User: A phenylalanine sits among acidic residues on a helix of bacterial acyl carrier protein. How does this antibody Fv meet it?

Target: MADDIERKVIDLIARKKKLDPASVTLDSTFERLGVDSLDAADLLFTFEDDFGIVVPDEVATSMRSVGQVVDGLRRLLSTRAEAD

Starting Fv: VH: EVQLQESGPSLVKPSQTLSLTCSVTGDSITSGPWSWIRKFPGNKLEYMGYIYRAGLTDYHPSLKSRISITRDTSKNQYYLQLNSVTTEDTATYYCARRRLSYWGQGTSVTVSS VL: DIVLTQSPATLSVTPGDSVSLSCRASQSVYDELHWYQQKSHESPRLLIKYASTLESGIPSRFSGSGSGTDFTLSINSVETEDFGMYFCQQYEQHPYTFGGGTKLEIK

Co-folded model of the target and the binder:
Amino acid sequence: MADDIERKVIDLIARKKKLDPASVTLDSTFERLGVDSLDAADLLFTFEDDFGIVVPDEVATSMRSVGQVVDGLRRLLSTRAEAD
Amino acid sequence: EVQLQESGPSLVKPSQTLSLTCSVTGDSITSGPWSWIRKFPGNKLEYMGYIYRAGLTDYHPSLKSRISITRDTSKNQYYLQLNSVTTEDTATYYCARRRLSYWGQGTSVTVSS
Amino acid sequence: DIVLTQSPATLSVTPGDSVSLSCRASQSVYDELHWYQQKSHESPRLLIKYASTLESGIPSRFSGSGSGTDFTLSINSVETEDFGMYFCQQYEQHPYTFGGGTKLEIK
């Protein structure tokens, strides 16, 4: 599950923005990918649904790159797993 | 458990503004997309729009010029405002939590003079 | 806009029959196709998410299949509480859209 987070994030962004998955990397910013605020909202609640988590607003507003999304999701999933 | 309840007028005159409230319990209004959907006579459903974190909204293109979805996080409520209504806006209005997994009971609104 | 076409418009059956309801999308929605049930005087209820995933609390006689543009909701051995409207809905592309519905009614 945790090892697949990066792949899932990249694949979903590429699908929604109709980009080559190979062109989406952890360093890719939403600005460079053409991810506007509506795109970002779609992606974020899809991730919340897929991973069964709620992303706090302060975390969501700090996510401006693919890497930041991956890191944020990993942190939230790690916290939930420890509580179990 | 997440619960949603619509409230507002059941009758609105043409050219007026329809205003509805959704009261949410069991979850924070800041945690996900909160939607408005309506069902017309004849069982046609329309996804009207949603509000999400930081107040980001998305609206159905046909409504974009006259719809507003807002929220009040201190009351854990979100709102629908639909301007310049006509009889074509007669419908049952639902509030719903993201991906429509939780729905309110619905409130029937008739637009009539 | 992605148009979802549901067929048949009305399906008349006897309790115990097994049925399939069709939803076709005007372009690929991948697995972002979701099924709802609405009985008279009730709010819609989510049955199936992501084309084939049964929502918690929904009876196992409901199942969904398909991907891309062609989707099916199946009800194995219809029970009397299953009569009502069934809608498909897509979240792949804005504006999000619903199908026109299939009415499942007693024969």

Model: All structures and changes in binding here are predicted, not measured. Numbering is sequential along each chain; H: and L: mark heavy and light residues, and target residues have no prefix.

That phenylalanine, F45, lies against H:P33, H:Y52, H:R99 and L:Y96. Heavy-chain arginines pair with E48, D49 and D57, and light-chain carboxylates with R15 and K16. This design is the reference until an edited version outranks it.

User: What does H:S31→K + H:P33→I do?

Model: It ranks lower. In CDR-H1, H:S31 grazes E48 and V54, and H:P33 rests on F45. Larger side chains may crowd this spot, but the variant has no reliable pose to inspect.

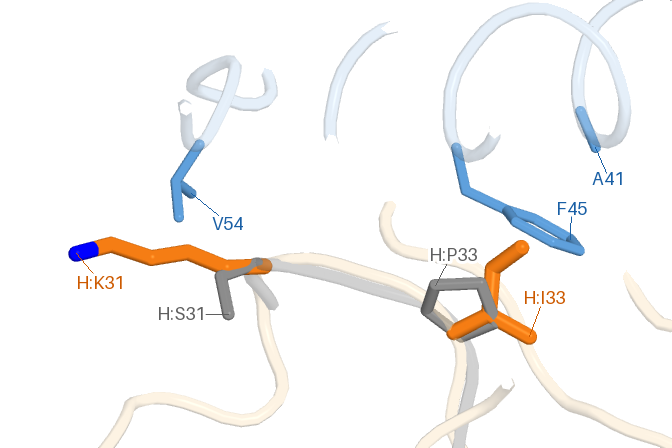
H:P33→I + H:S31→K overlaid on the earlier pose, with old side chains gray, new ones orange, and target A41, F45 and V54 blue. Throughout, dashed lines are the polar contacts of just the one model drawn; the description keeps to bonds found in a majority of the models.

User: And H:R98→K?

Model: The rank is essentially unchanged. This CDR-H3 arginine has no stable contact, and lysine keeps the charge while only brushing E48 and D49.

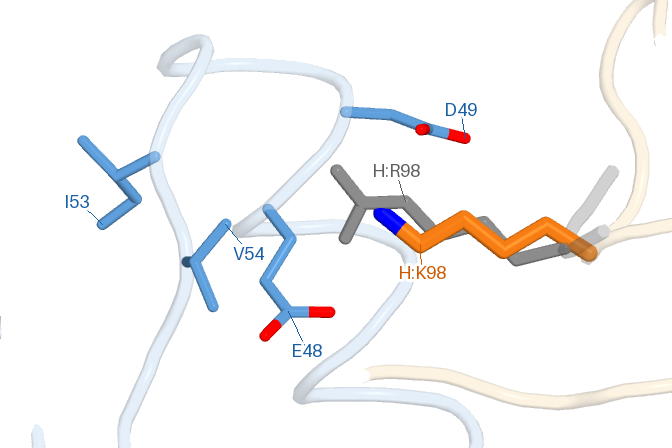
H:R98→K beside E48 and D49.

User: What about H:P33→A + L:D31→E + L:Y50→L + L:Y96→R?

Model: It ranks about level. The pose shifts, though alanine still meets F45. L:E31 loses the aspartate's salt bridge to R15, L:L50 trades a D49 hydrogen bond for packing against D50, and L:R96 leaves D42 and F45 to pair with D49. Heavy-chain bonds to E48 also go, so gains and losses may cancel.

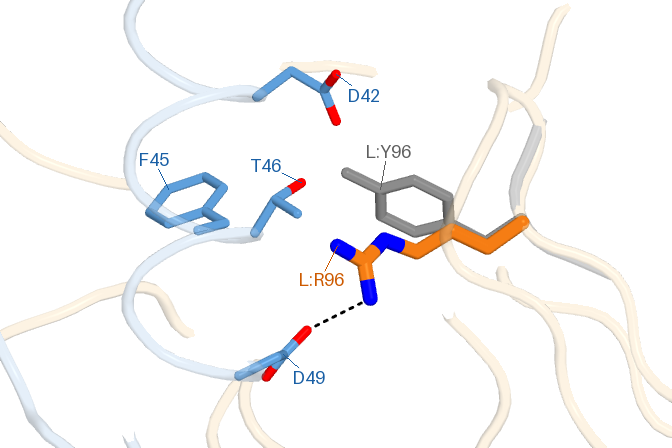
L:Y96→R near D42, F45 and D49, with the old binder overlaid on the new pose.

User: How does H:R53→I fare?

Model: Predicted binding holds steady. Isoleucine keeps this CDR-H2 position against L44, D57 and A60, but gives up salt bridges to E48 and D57 and hydrogen bonds to the V55 and P56 backbone. Framework H:R71 picks up D57, perhaps compensating.

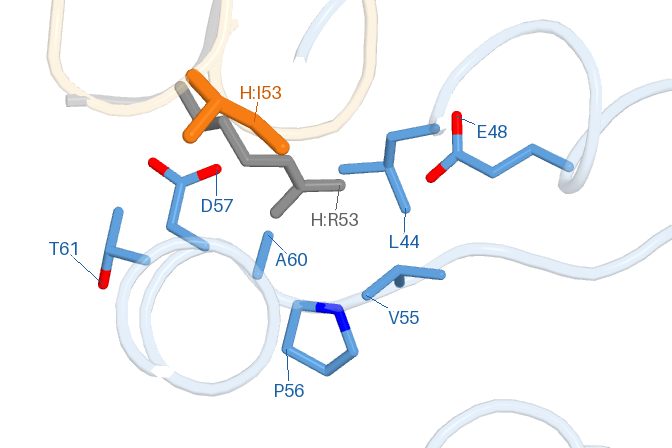
H:R53→I among L44, E48, D57 and A60.

User: And H:S31→F + H:Y50→P + H:R53→Q + L:E92→L?

Model: By the model, this is less likely to bind. No dependable pose emerges. The edits remove the charges pairing H:R53 with E48 and D57, and L:E92 with R15 and K16. H:S31 and H:Y50 hardly reach the target, though proline could distort CDR-H2. No single edit can be blamed.

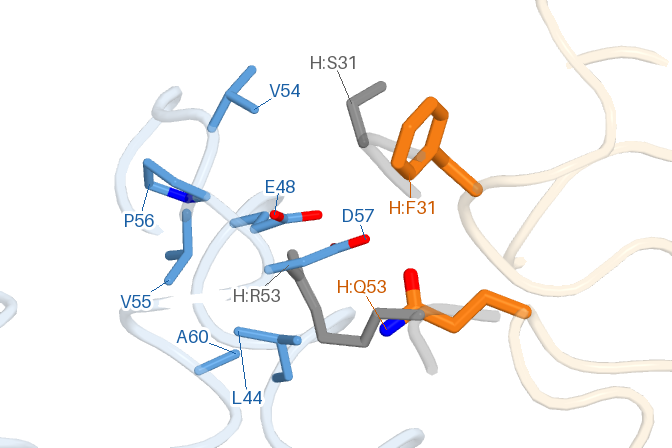
H:R53→Q + H:S31→F near E48, V54 and D57.

User: What comes of H:R97→K + L:Y30→F?

Model: It performs about the same in silico. Neither residue at H:97 holds the target, and phenylalanine lies against R15 as tyrosine does, suggesting the hydroxyl is dispensable.

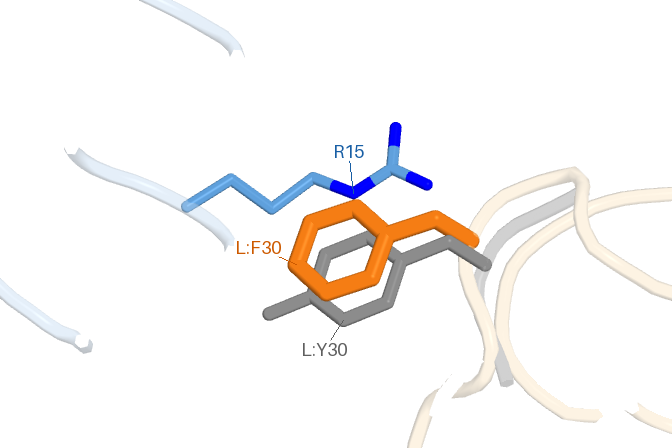
L:Y30→F beside R15.

User: And H:L56→S?

Model: The variant is predicted to bind more weakly. Leucine in CDR-H2 covers L38, whereas with serine the complex cannot be placed with confidence. A small polar group is probably a poor partner for that hydrophobic surface.

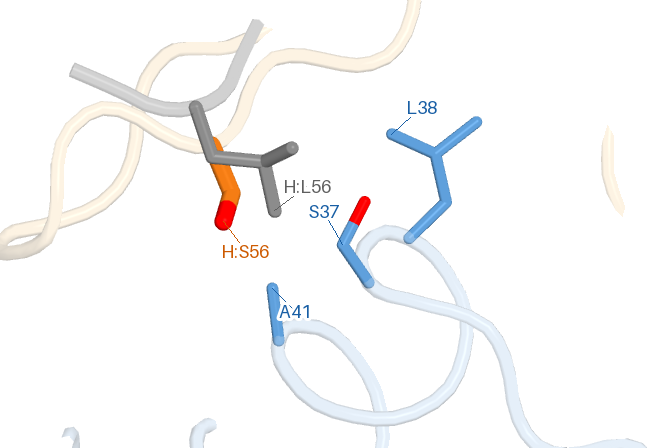
H:L56→S near S37, L38 and A41.

User: What about H:R53→Y + L:Y50→K?

Model: It ranks higher, replacing the starting design as the reference. H:Y53 gives up arginine's polar bonds but spreads its ring over L44, D57 and A60, adding A41 and T61, while H:R71 pairs with D57. In CDR-L2, lysine exchanges a hydrogen bond to D49 for a salt bridge to D50. L:H94 loses its hydrogen bond to D42. Broader packing, the new charge pairs or both could explain the gain.

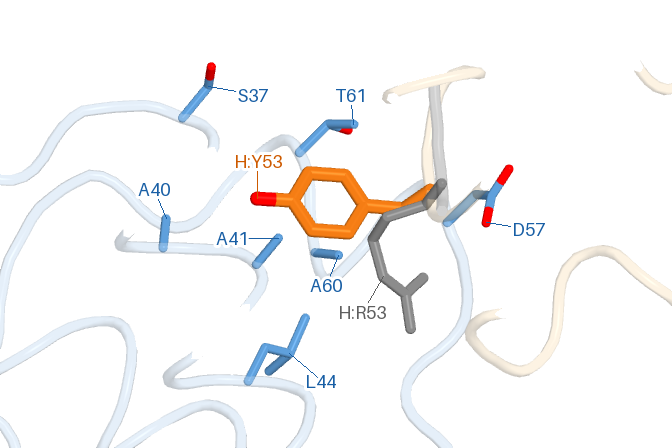
H:R53→Y among A41, L44, D57, A60 and T61.

User: How does L:E32→H do?

Model: It underperforms in silico. In this reference, the glutamate sits near the like-charged D50, and histidine hydrogen-bonds to it instead. That looks helpful locally, but the H:Y52 bond to E48 and the L:E92 bridge to K16 disappear, which may cost more.

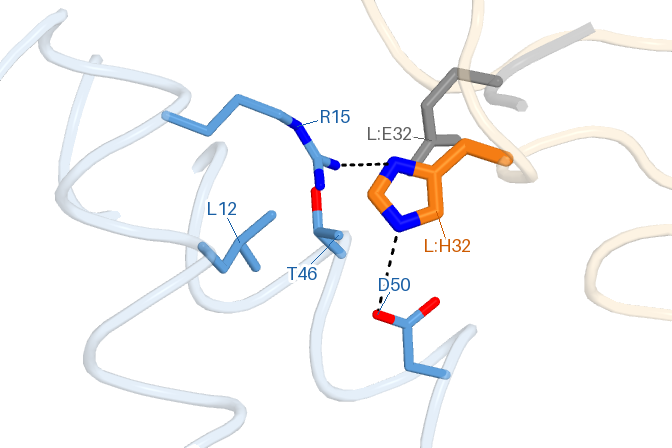
L:E32→H near R15 and D50.

User: And H:Y53→I + L:H94→L?

Model: Weaker binding is predicted. Isoleucine retains L44, D57 and A60 but misses A41 and T61, while leucine in CDR-L3 loses histidine's contact with D42. Either loss could be responsible.

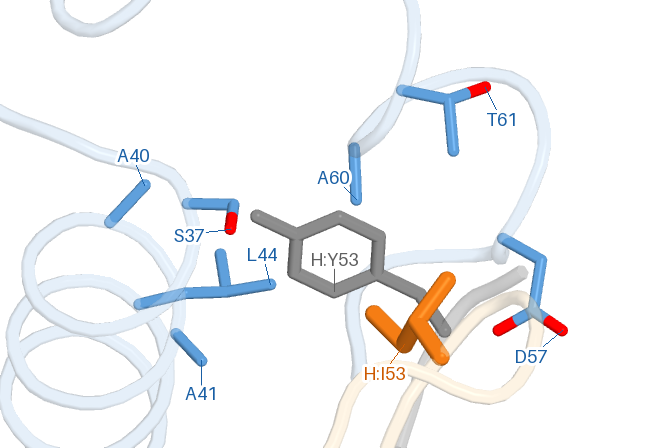
H:Y53→I among A41, L44, D57 and T61.

User: What does H:L56→I do?

Model: It ties with the reference. Leucine now rests on S37, and the similarly sized, equally nonpolar isoleucine does likewise.

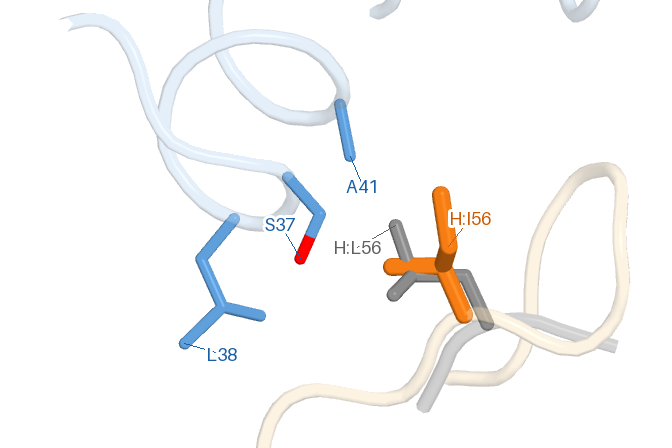
H:L56→I beside S37, L38 and A41.

User: And H:P33→W?

Model: This round ranks lower. Tryptophan keeps proline's contact with F45 and adds A41, but H:Y52 comes off F45. The bulky indole seems to displace a useful neighbor.

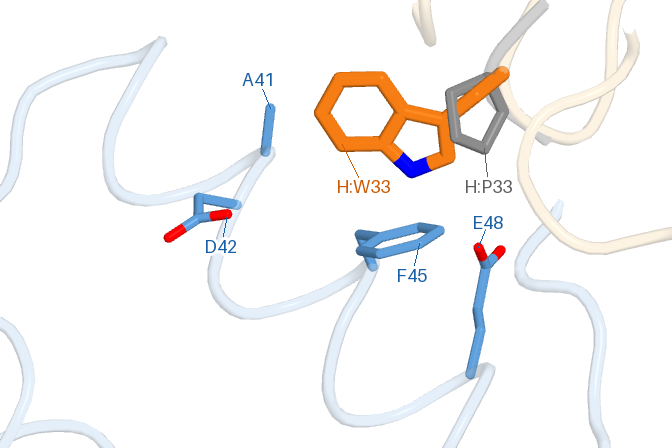
H:P33→W near A41 and F45.

User: What about H:R98→S + L:Y91→S?

Model: Binding is about as likely, by the model. H:S98 settles against F45, which arginine only skims, while L:S91 gives up tyrosine's F45 packing and just grazes K16 and D42. These may offset each other.

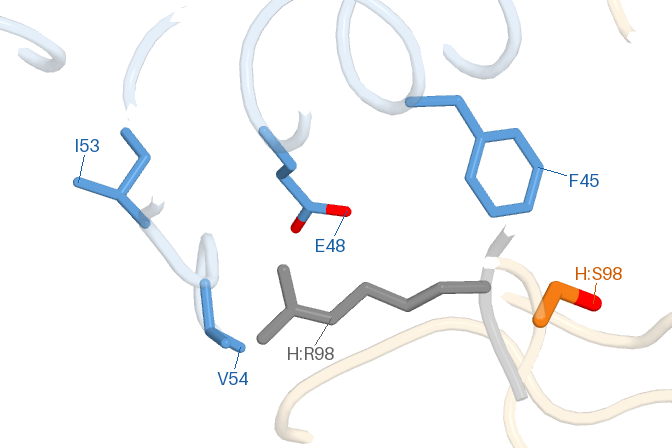
H:R98→S near F45, E48 and V54.

User: And H:I29→S + H:G55→D + H:L56→I + L:Q93→L?

Model: The set outperforms the reference in silico and is carried forward. H:I56 extends from S37 to L38 and A41, and H:Y53 gains a hydrogen bond to the A41 backbone. H:S29 newly brushes V54; H:55 and L:93 have no lasting contact before or after. Since H:L56→I alone is neutral, the gain presumably needs at least one other edit, perhaps through loop shape.

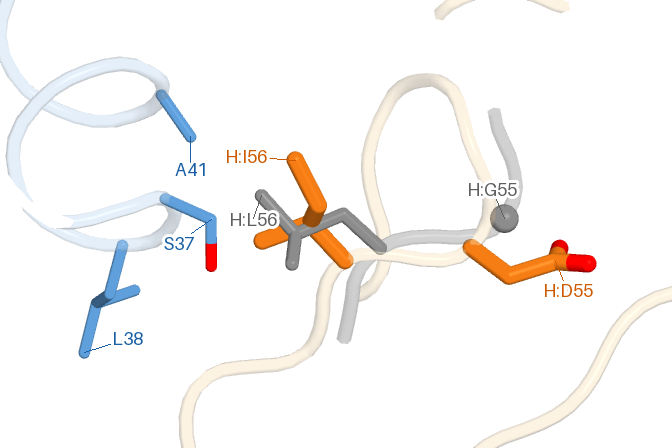
H:L56→I + H:G55→D with S37, L38 and A41.

User: How about H:Y50→R + L:Y30→V?

Model: The ranking hardly moves. Arginine, like tyrosine, only skims D42, and valine preserves the packing against R15. H:Y52 switches its hydrogen bond from E48 to D42 and gains L38, while H:Y53 loses its A41 bond and L:Y91 leaves F45, apparently an even exchange.

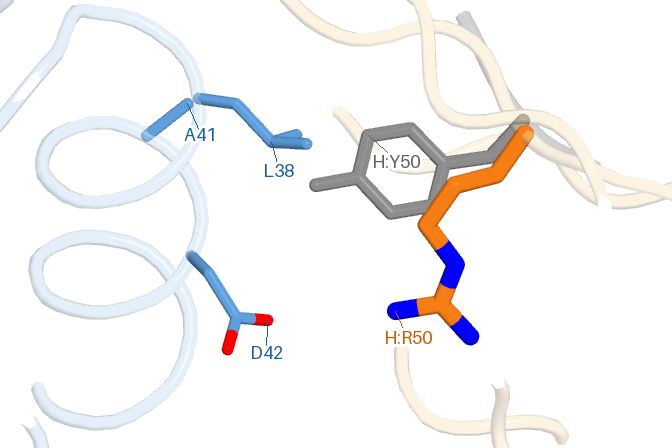
H:Y50→R near L38, A41 and D42.

User: And H:D58→Y?

Model: It is predicted to bind more tightly and becomes the reference. The contacts do not explain why: tyrosine touches L38 more lightly than aspartate does, and H:Y53 loses its bond to A41. Removing a negative charge facing an acidic target may help.

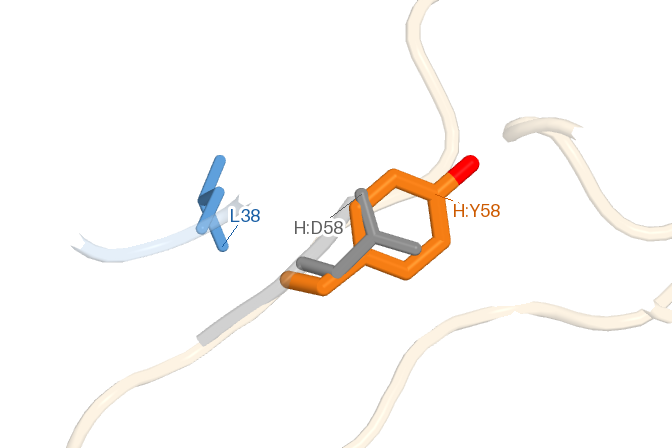
H:D58→Y beside L38.

User: What does H:W34→I do?

Model: It ranks higher and is kept. Neither side chain has a stable target contact, so the effect is probably indirect, through repacking beneath CDR-H1. H:Y50 gains hydrogen bonds to the side chain and backbone of D42, and H:Y52 packs against E48. Meanwhile H:R99 loses its salt bridge to D49, and L:Y91 and L:Y96 leave F45.

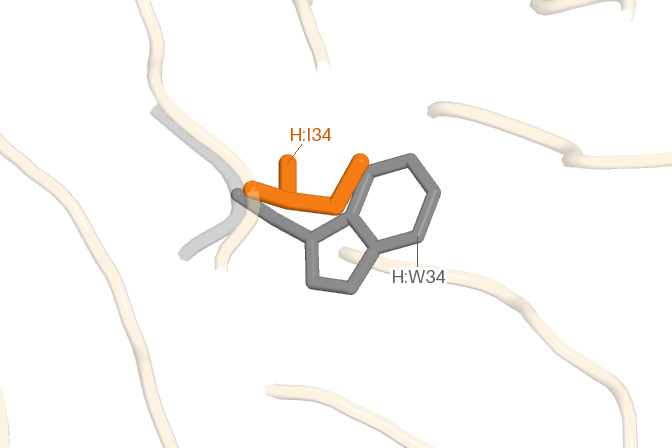
H:W34→I, with no target residue close enough to draw.

User: Which design is best overall?

Model: This latest reference, which ranks far higher than the start. It carries H:I29→S + H:W34→I + H:R53→Y + H:G55→D + H:L56→I + H:D58→Y + L:Y50→K + L:Q93→L.

Its sequence: VH: EVQLQESGPSLVKPSQTLSLTCSVTGDSSTSGPISWIRKFPGNKLEYMGYIYYADITYYHPSLKSRISITRDTSKNQYYLQLNSVTTEDTATYYCARRRLSYWGQGTSVTVSS VL: DIVLTQSPATLSVTPGDSVSLSCRASQSVYDELHWYQQKSHESPRLLIKKASTLESGIPSRFSGSGSGTDFTLSINSVETEDFGMYFCQQYELHPYTFGGGTKLEIK

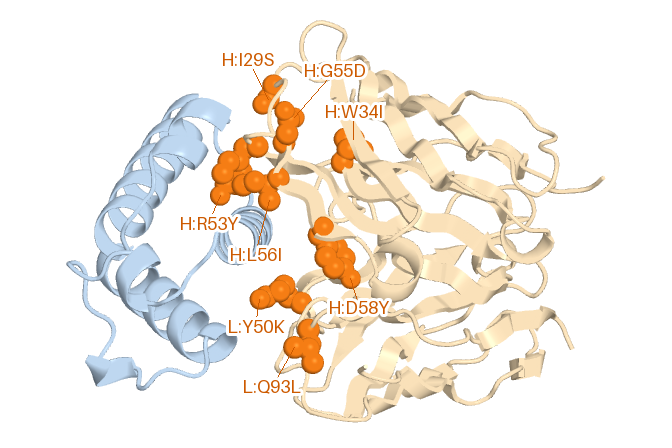
The final complex, with the target pale blue, the binder pale orange and side chains differing from the start as orange spheres.

User: What does this target want from a binder?

Model: The predictions favor a hydrophobic center with matching charges around it. F45 is enclosed by compact H:P33, aromatic H:Y50 and H:Y52, and H:R99. Tyrosine at H:53 spans A41 to T61, while a branched hydrophobic residue at H:56 and tyrosine at H:58 cover L38. At the rim, basic H:R71, L:K49 and L:K50 meet D57, D49 and D50, and acidic L:E92 meets R15 and K16. H:Y50, L:H94 and L:Y96 supply hydrogen bonds to D42. Behind the interface, isoleucine is favored over tryptophan at H:34.

The predictions disfavor bulk at H:33, serine at H:56 and histidine at L:32. The preferences for H:Y53 and L:K50 are less certain, because no round isolates either.